Engineer: The target is UPF0235 protein VR64_06845 from Desulfobacterales: MFETQFTSDGVTFWVLVQPRASKKEIVGLHQDALKIKLTAPPVEGAANKQCIEVLADALERPKTTLTIIAGLTNRRKQVLVQARHGTMAAAEKEAVRQRLEYMAHPKK

The starting nanobody, numbered sequentially along its chain, is: QLQLVESGGGLVQAGGSMRLSCAASRNVQYLVVGWHRQAPGKQRELVAKIFSSNTDYADSVKGRFTISRDNTKNTVYLQMNSLKVEDTAVYYCAAGPLPDTPKYWGQGTQVTVSS

Predicted structure:
Amino acid sequence: MFETQFTSDGVTFWVLVQPRASKKEIVGLHQDALKIKLTAPPVEGAANKQCIEVLADALERPKTTLTIIAGLTNRRKQVLVQARHGTMAAAEKEAVRQRLEYMAHPKK
Amino acid sequence: QLQLVESGGGLVQAGGSMRLSCAASRNVQYLVVGWHRQAPGKQRELVAKIFSSNTDYADSVKGRFTISRDNTKNTVYLQMNSLKVEDTAVYYCAAGPLPDTPKYWGQGTQVTVSS
Repeated sequence: MFETQFTSDGVTFWVLVQPRASKKEIVGLHQDALKIKLTAPPVEGAANKQCIEVLADALERPKTTLTIIAGLTNRRKQVLVQARHGTMAAAEKEAVRQRLEYMAHPKK
Repeated sequence: QLQLVESGGGLVQAGGSMRLSCAASRNVQYLVVGWHRQAPGKQRELVAKIFSSNTDYADSVKGRFTISRDNTKNTVYLQMNSLKVEDTAVYYCAAGPLPDTPKYWGQGTQVTVSS
């Protein structure tokens, strides 16, 4: 089950990163995380930078609104999405959640 | 801001094939990109959509149309085979974060299928 959380700062969710893939791709749900293939090598800075770039593009948000706030392993990372300005409103949180849910579960 | 430009439309005989192209001004692989069509006097309808490796089709075109994407060219295609007169419409490329609420639209390309 894909998990997103609303916090005072915004919306958090988990990603599972697969580095050294042949192409960048948002794969879908893997357990409780959004699986993302990256071309970057599995060194911390490169994979993290590319992860934020992919997510920013997908959410249509500036990279500066996205932060990796935890990683339990080199591949599993927690991401925080914040407002561009000020506090994220409830409607904005819901829009972010709906987009993340679609990426985890594209409807068919 | 994303610009979408459709091309490849024209006149084709029933039973024929045609490929539409949607050139995007930037990478769209992380957006939902869809082809919509509008026949005269009818509502615009979603025909096909693509997000990442996932595709979906309207029942009326399943097995005949194929949506695909070339990320190196920022281009999404609609291959239309076994065309019917009923496929005559203006075809629009659209993109956005969700399939039901496209944010960006192209200007459309006419497809006319003659009997």

Analyst: All structures and binding outcomes here are computed, not measured.

Engineer: The first trial changes binder phenylalanine 51 to lysine. This CDR2 ring rests against target Ile26, Tyr102, Met103 and Pro106. Does the substitution improve recognition?

Analyst: No, predicted recognition worsens greatly, and no reliable binding arrangement emerges. A charged side chain probably suits this largely hydrophobic patch poorly. Phe51 stays.

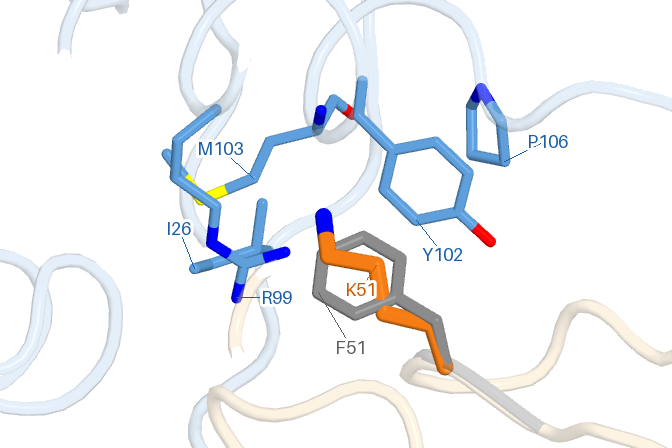
Phenylalanine 51 to lysine, overlaid on the earlier pose, with the old side chain gray, the new one orange, and target Ile26, Tyr102, Met103 and Pro106 blue. These views use one predicted model apiece and draw its polar contacts as dashes; the text goes by what most predictions agree on, which may be fewer bonds.

Engineer: In CDR3, binder Leu98 touches target Gln98 and Tyr102. Which way does binding move with leucine 98 to tyrosine?

Analyst: Sharply downward, in the prediction, so leucine stays. The variant cannot be placed with confidence, but the larger ring may fit badly against this target helix.

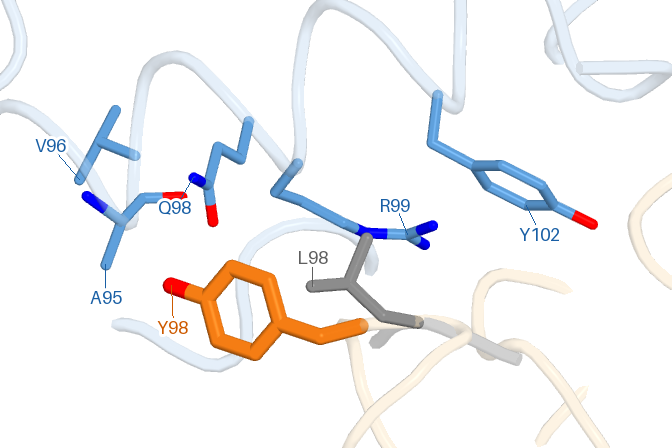
Leucine 98 to tyrosine, with target Ala95, Gln98, Arg99 and Tyr102.

Engineer: Binder Ser52, in CDR2, hydrogen-bonds to target Glu25 and the Ile26 backbone. Does serine 52 to threonine strengthen binding?

Analyst: No, predicted binding gets weaker, and serine is kept. The new contacts are uncertain. Threonine retains a hydroxyl, so its extra methyl may be crowding the target strand.

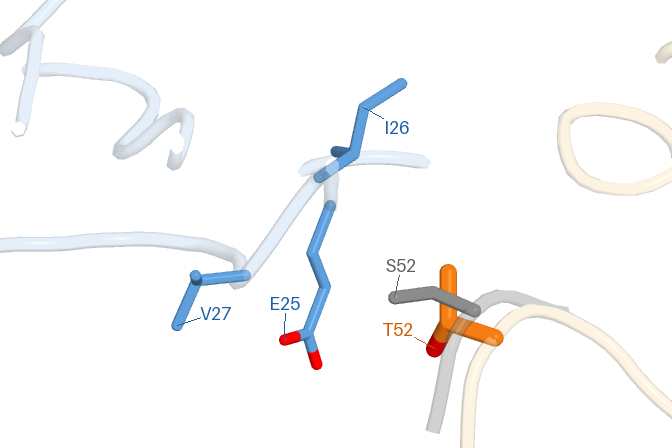
Serine 52 to threonine, with target Glu25, Ile26 and Val27.

Engineer: Suppose the substitution at that hydrogen-bonding position is serine 52 to phenylalanine. What happens to binding?

Analyst: It is predicted to decrease, with no dependable structure for the complex. Phenylalanine removes the hydroxyl and adds bulk. Both replacements suggest limited room, and Ser52 remains.

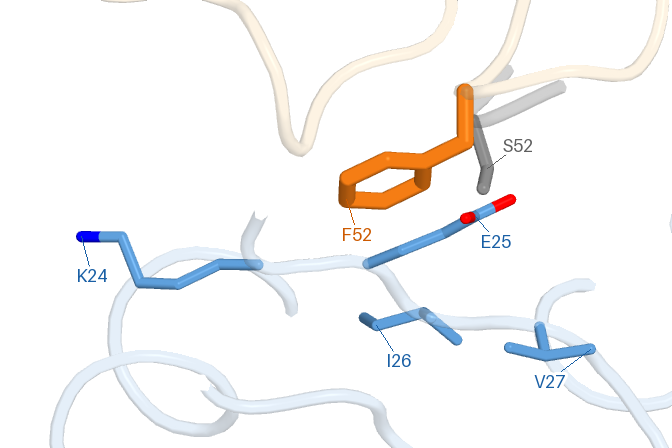
Serine 52 to phenylalanine, with target Lys24, Glu25, Ile26 and Val27.

Engineer: Binder Tyr104, in CDR3, leans on target Glu60 and hydrogen-bonds to it. Is it correct that tyrosine 104 to phenylalanine outperforms the starting design?

Analyst: No, it is predicted to underperform and is dropped. Its placement is unresolved, but phenylalanine lacks the hydroxyl, which suggests the bond to that carboxylate matters.

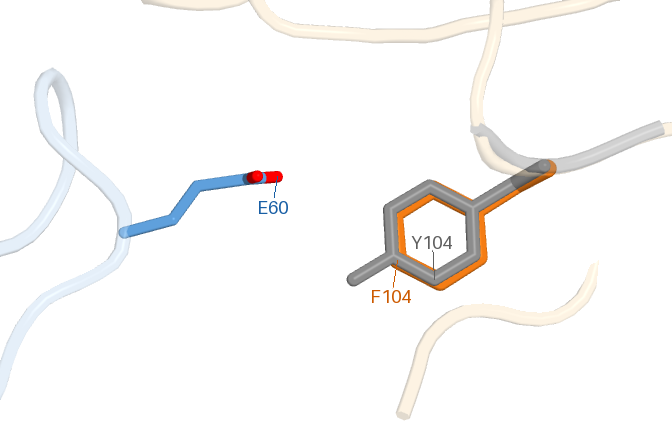
Tyrosine 104 to phenylalanine, with target Glu60.

Engineer: In CDR1, binder Tyr30 sits against target Ile26, Val54, Asp57 and Ala58, while its backbone hydrogen-bonds to target Arg99. Does tyrosine 30 to phenylalanine improve recognition?

Analyst: Yes, predicted recognition improves, making this the current lead. Phe30 keeps those contacts and adds target Lys24 and Glu25. Elsewhere, the binder's Thr55 backbone gains a hydrogen bond to target Lys107, while binder Ser52 loses its bond to target Glu25. The ring probably settles into this partly nonpolar site more easily without a hydroxyl.

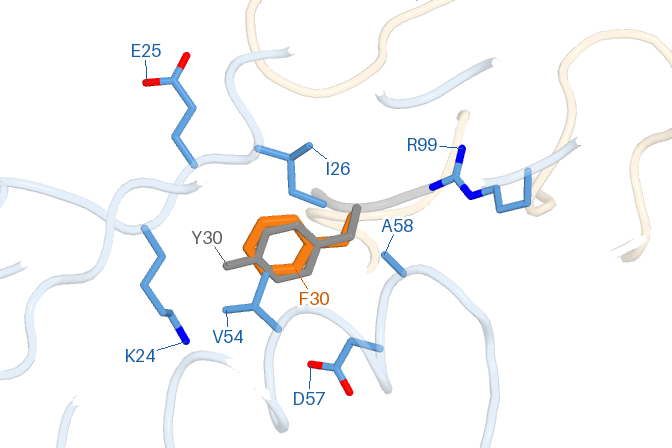
Tyrosine 30 to phenylalanine, with target Lys24, Glu25, Ile26, Val54, Asp57 and Ala58.

Engineer: Binder Lys103, in CDR3, forms a salt bridge with target Glu60. In which direction does lysine 103 to arginine move binding?

Analyst: No clear change is predicted, so lysine stays. Arginine makes the same salt bridge, suggesting either positive side chain serves.

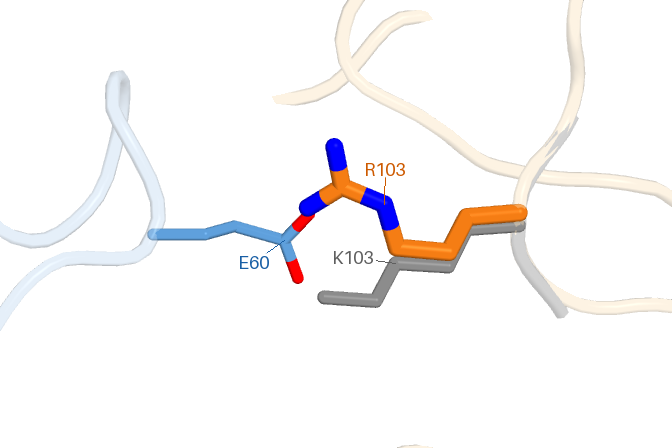
Lysine 103 to arginine, with target Glu60.

Engineer: Binder Asn54, in CDR2, touches Pro106 and Lys107 in a target loop. Does asparagine 54 to tyrosine strengthen binding?

Analyst: Yes, it strengthens predicted binding and joins Phe30 in the current lead. Tyrosine keeps both contacts and hydrogen-bonds to the backbone of target Val27, although binder Thr55 loses its bond to target Lys107. The longer side chain probably helps by spanning loop and strand.

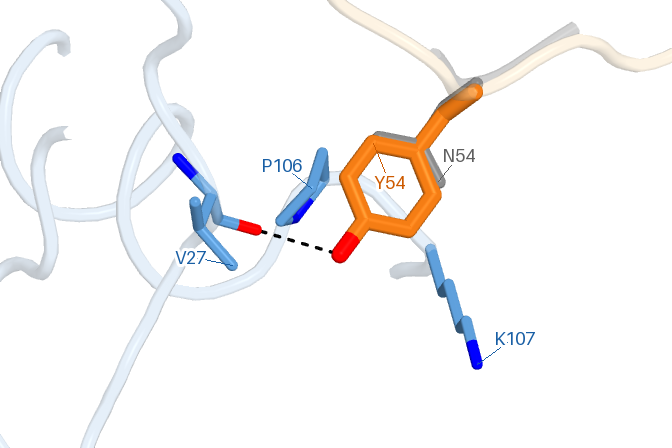
Asparagine 54 to tyrosine, with target Val27, Pro106 and Lys107.

Engineer: Binder Leu98 still contacts target Gln98 and Tyr102. What happens if leucine 98 to tyrosine goes into the current lead?

Analyst: Predicted binding decreases, so leucine is retained. Tyrosine hydrogen-bonds to the backbone of target Ala95 and touches target Gln98 and Arg99, but leaves Tyr102. The new contacts apparently do not repay that loss.

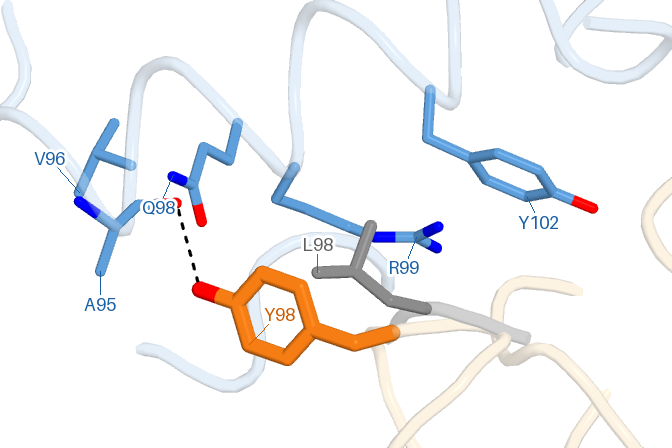
Leucine 98 to tyrosine, beside target Ala95, Gln98, Arg99 and Tyr102.

Engineer: Its CDR3 neighbour Pro99 also rests on target Tyr102. Is it correct that proline 99 to glycine outperforms the current lead?

Analyst: No, it is predicted to underperform badly, with no trustworthy bound arrangement. Glycine removes the ring that meets the target and probably loosens the loop. Proline stays.

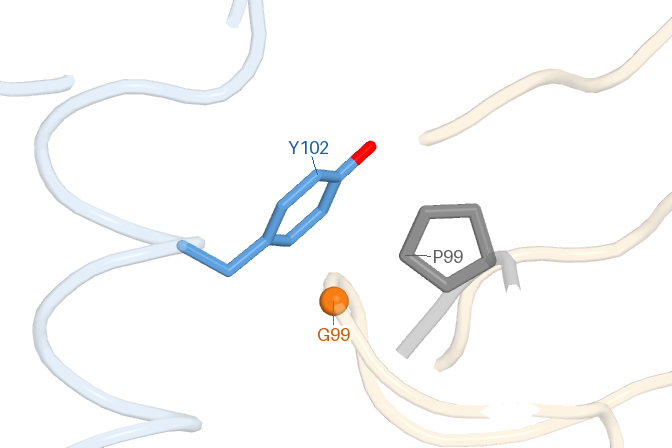
Proline 99 to glycine, overlaid on the earlier pose, with target Tyr102.

Engineer: Binder Phe51 lies among target Ile26, Tyr102, Met103 and Pro106. Does phenylalanine 51 to isoleucine improve recognition?

Analyst: No, predicted recognition is far worse, and phenylalanine is kept. Isoleucine's contacts cannot be assigned reliably. Hydrophobicity alone seems insufficient, so the patch may need a broad, flat ring.

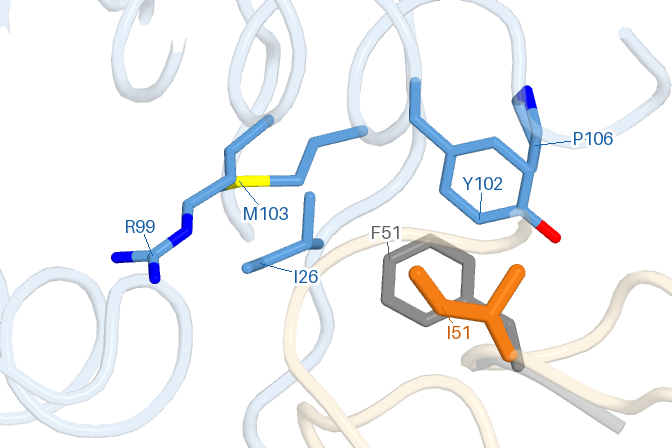
Phenylalanine 51 to isoleucine, with target Ile26, Tyr102, Met103 and Pro106.

Engineer: Which way does binding go with binder leucine 98 to isoleucine, at the position touching target Gln98 and Tyr102?

Analyst: Downward, by prediction, so Leu98 remains. Isoleucine only grazes target Gln98, Arg99 and Tyr102. Branching closer to the backbone probably spoils the snug fit against the helix.

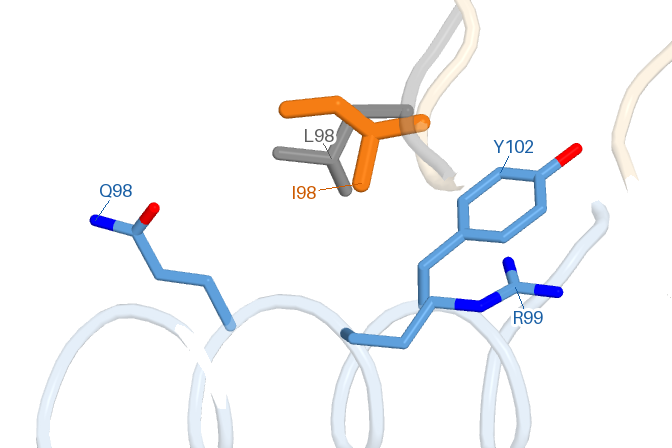
Leucine 98 to isoleucine, with target Gln98, Arg99 and Tyr102.

Engineer: Binder Lys103 still pairs with target Glu60. Does lysine 103 to arginine strengthen binding now that the binder carries Tyr54?

Analyst: No, predicted binding stays about the same, and lysine is retained. Arginine keeps the salt bridge and adds packing against that glutamate, but the charge seems to be what counts.

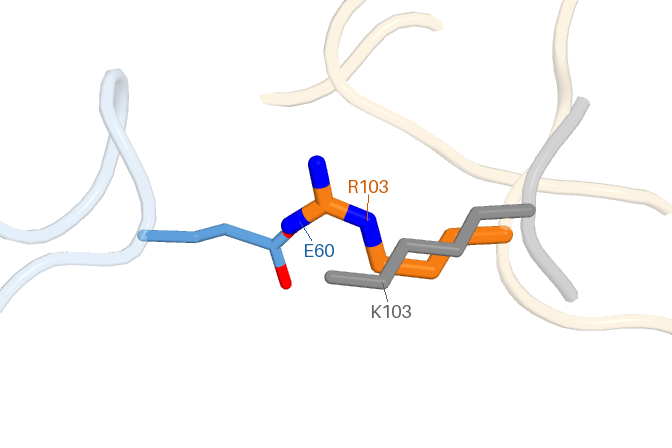
Lysine 103 to arginine, beside target Glu60.

Engineer: Binder Tyr54 hydrogen-bonds to the target's Val27 backbone and touches its Pro106 and Lys107. What happens with tyrosine 54 to phenylalanine?

Analyst: Predicted binding increases, and this becomes the current lead. Phenylalanine gives up the hydrogen bond but lies against all three residues. That suggests tyrosine's benefit comes from its ring rather than its hydroxyl.

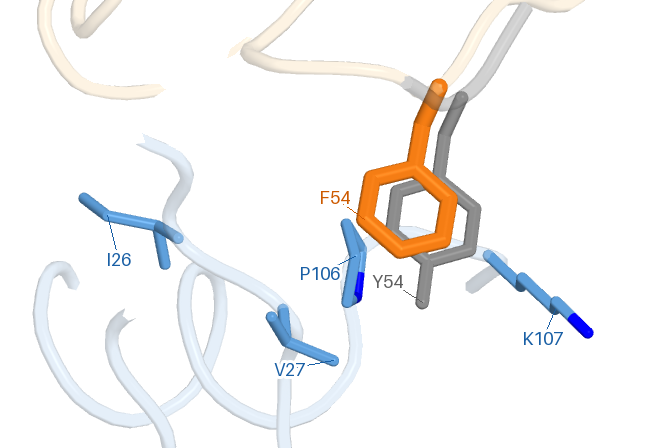
Tyrosine 54 to phenylalanine, with target Val27, Pro106 and Lys107.

Engineer: With that ring against target Val27, Pro106 and Lys107, is it correct that binder phenylalanine 54 to valine outperforms the current lead?

Analyst: No, it is predicted to underperform by a wide margin and is dropped. Valine touches only target Pro106, probably being too short to span the site.

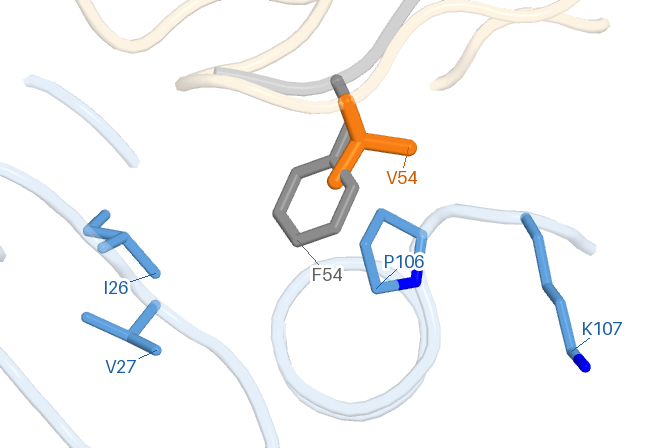
Phenylalanine 54 to valine, with target Val27, Pro106 and Lys107.

Engineer: Does phenylalanine 54 to leucine, replacing the same bridging ring, improve recognition?

Analyst: No, predicted recognition worsens greatly, so Phe54 stays. Although longer than valine, leucine also reaches only target Pro106. An aromatic ring's length and flat face appear to matter.

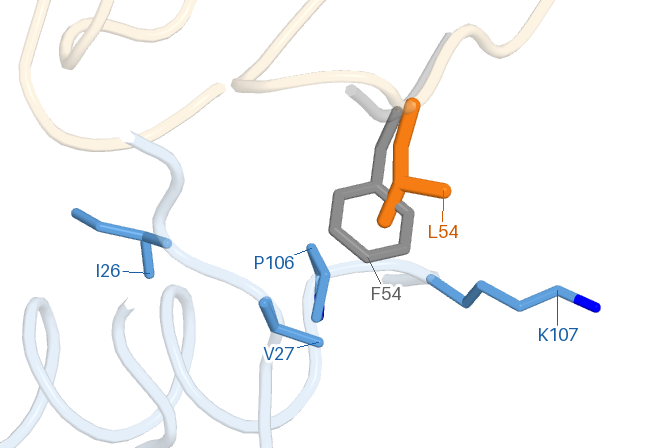
Phenylalanine 54 to leucine, with target Val27, Pro106 and Lys107.

Engineer: Binder Pro97, in CDR3, touches target Arg99 and hydrogen-bonds to it through the proline's backbone. Which way does proline 97 to leucine move binding?

Analyst: Neither way appreciably, in the prediction, so proline stays. Leucine keeps both interactions and adds target Leu59 and Glu60, while binder Phe51 loses a contact it has with target Arg99 in the current lead. Gains and losses may cancel.

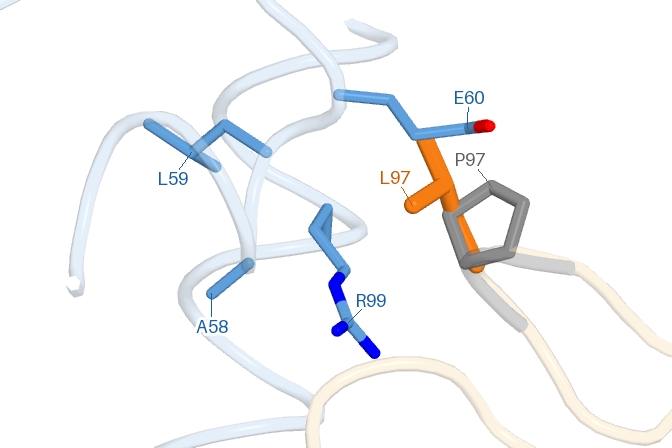
Proline 97 to leucine, with target Leu59, Glu60 and Arg99.

Engineer: Which design comes out best overall?

Analyst: The one combining tyrosine 30 to phenylalanine with asparagine 54 to phenylalanine, reached through tyrosine. It is predicted to bind far better than the start, with a confidently modelled interface.

Its sequence is: QLQLVESGGGLVQAGGSMRLSCAASRNVQFLVVGWHRQAPGKQRELVAKIFSSFTDYADSVKGRFTISRDNTKNTVYLQMNSLKVEDTAVYYCAAGPLPDTPKYWGQGTQVTVSS

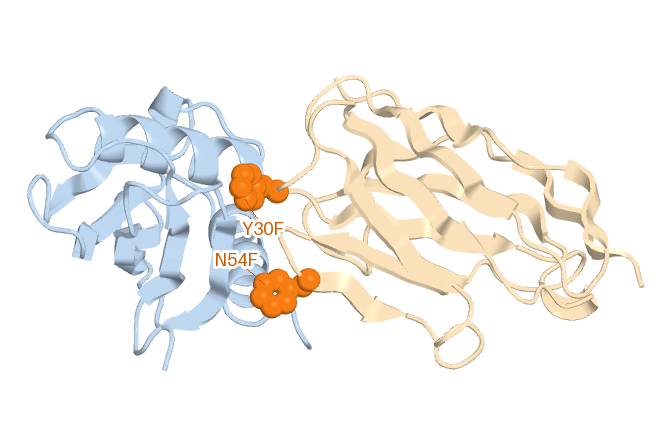
The final complex, with the target pale blue, the binder pale orange, and the substituted Phe30 and Phe54 side chains as orange spheres.

Engineer: What does this target want from a binder?

Analyst: The predictions favor phenylalanine at binder positions 30, 51 and 54. The first sits against target Ile26, Val54 and Ala58, the second against target Ile26, Tyr102, Met103 and Pro106, and the third bridges target Val27, Pro106 and Lys107. They also favor binder Leu98 and Pro99 against target Tyr102, and a small serine at binder position 52, bonded to the target's Ile26 backbone.

Target Glu60 appears to want polar partners: the hydroxyl of binder Tyr104, and lysine or arginine at binder position 103. Binder position 97, which bonds through its backbone, accepts proline or leucine.

On the binder, the predictions argue against lysine or isoleucine at 51, valine or leucine at 54, extra bulk at 52, tyrosine or isoleucine at 98, and glycine at 99. Judge each ring hydroxyl by its surroundings: removal improves predicted binding at 30 and 54, but weakens it at 104, where the partner is a carboxylate.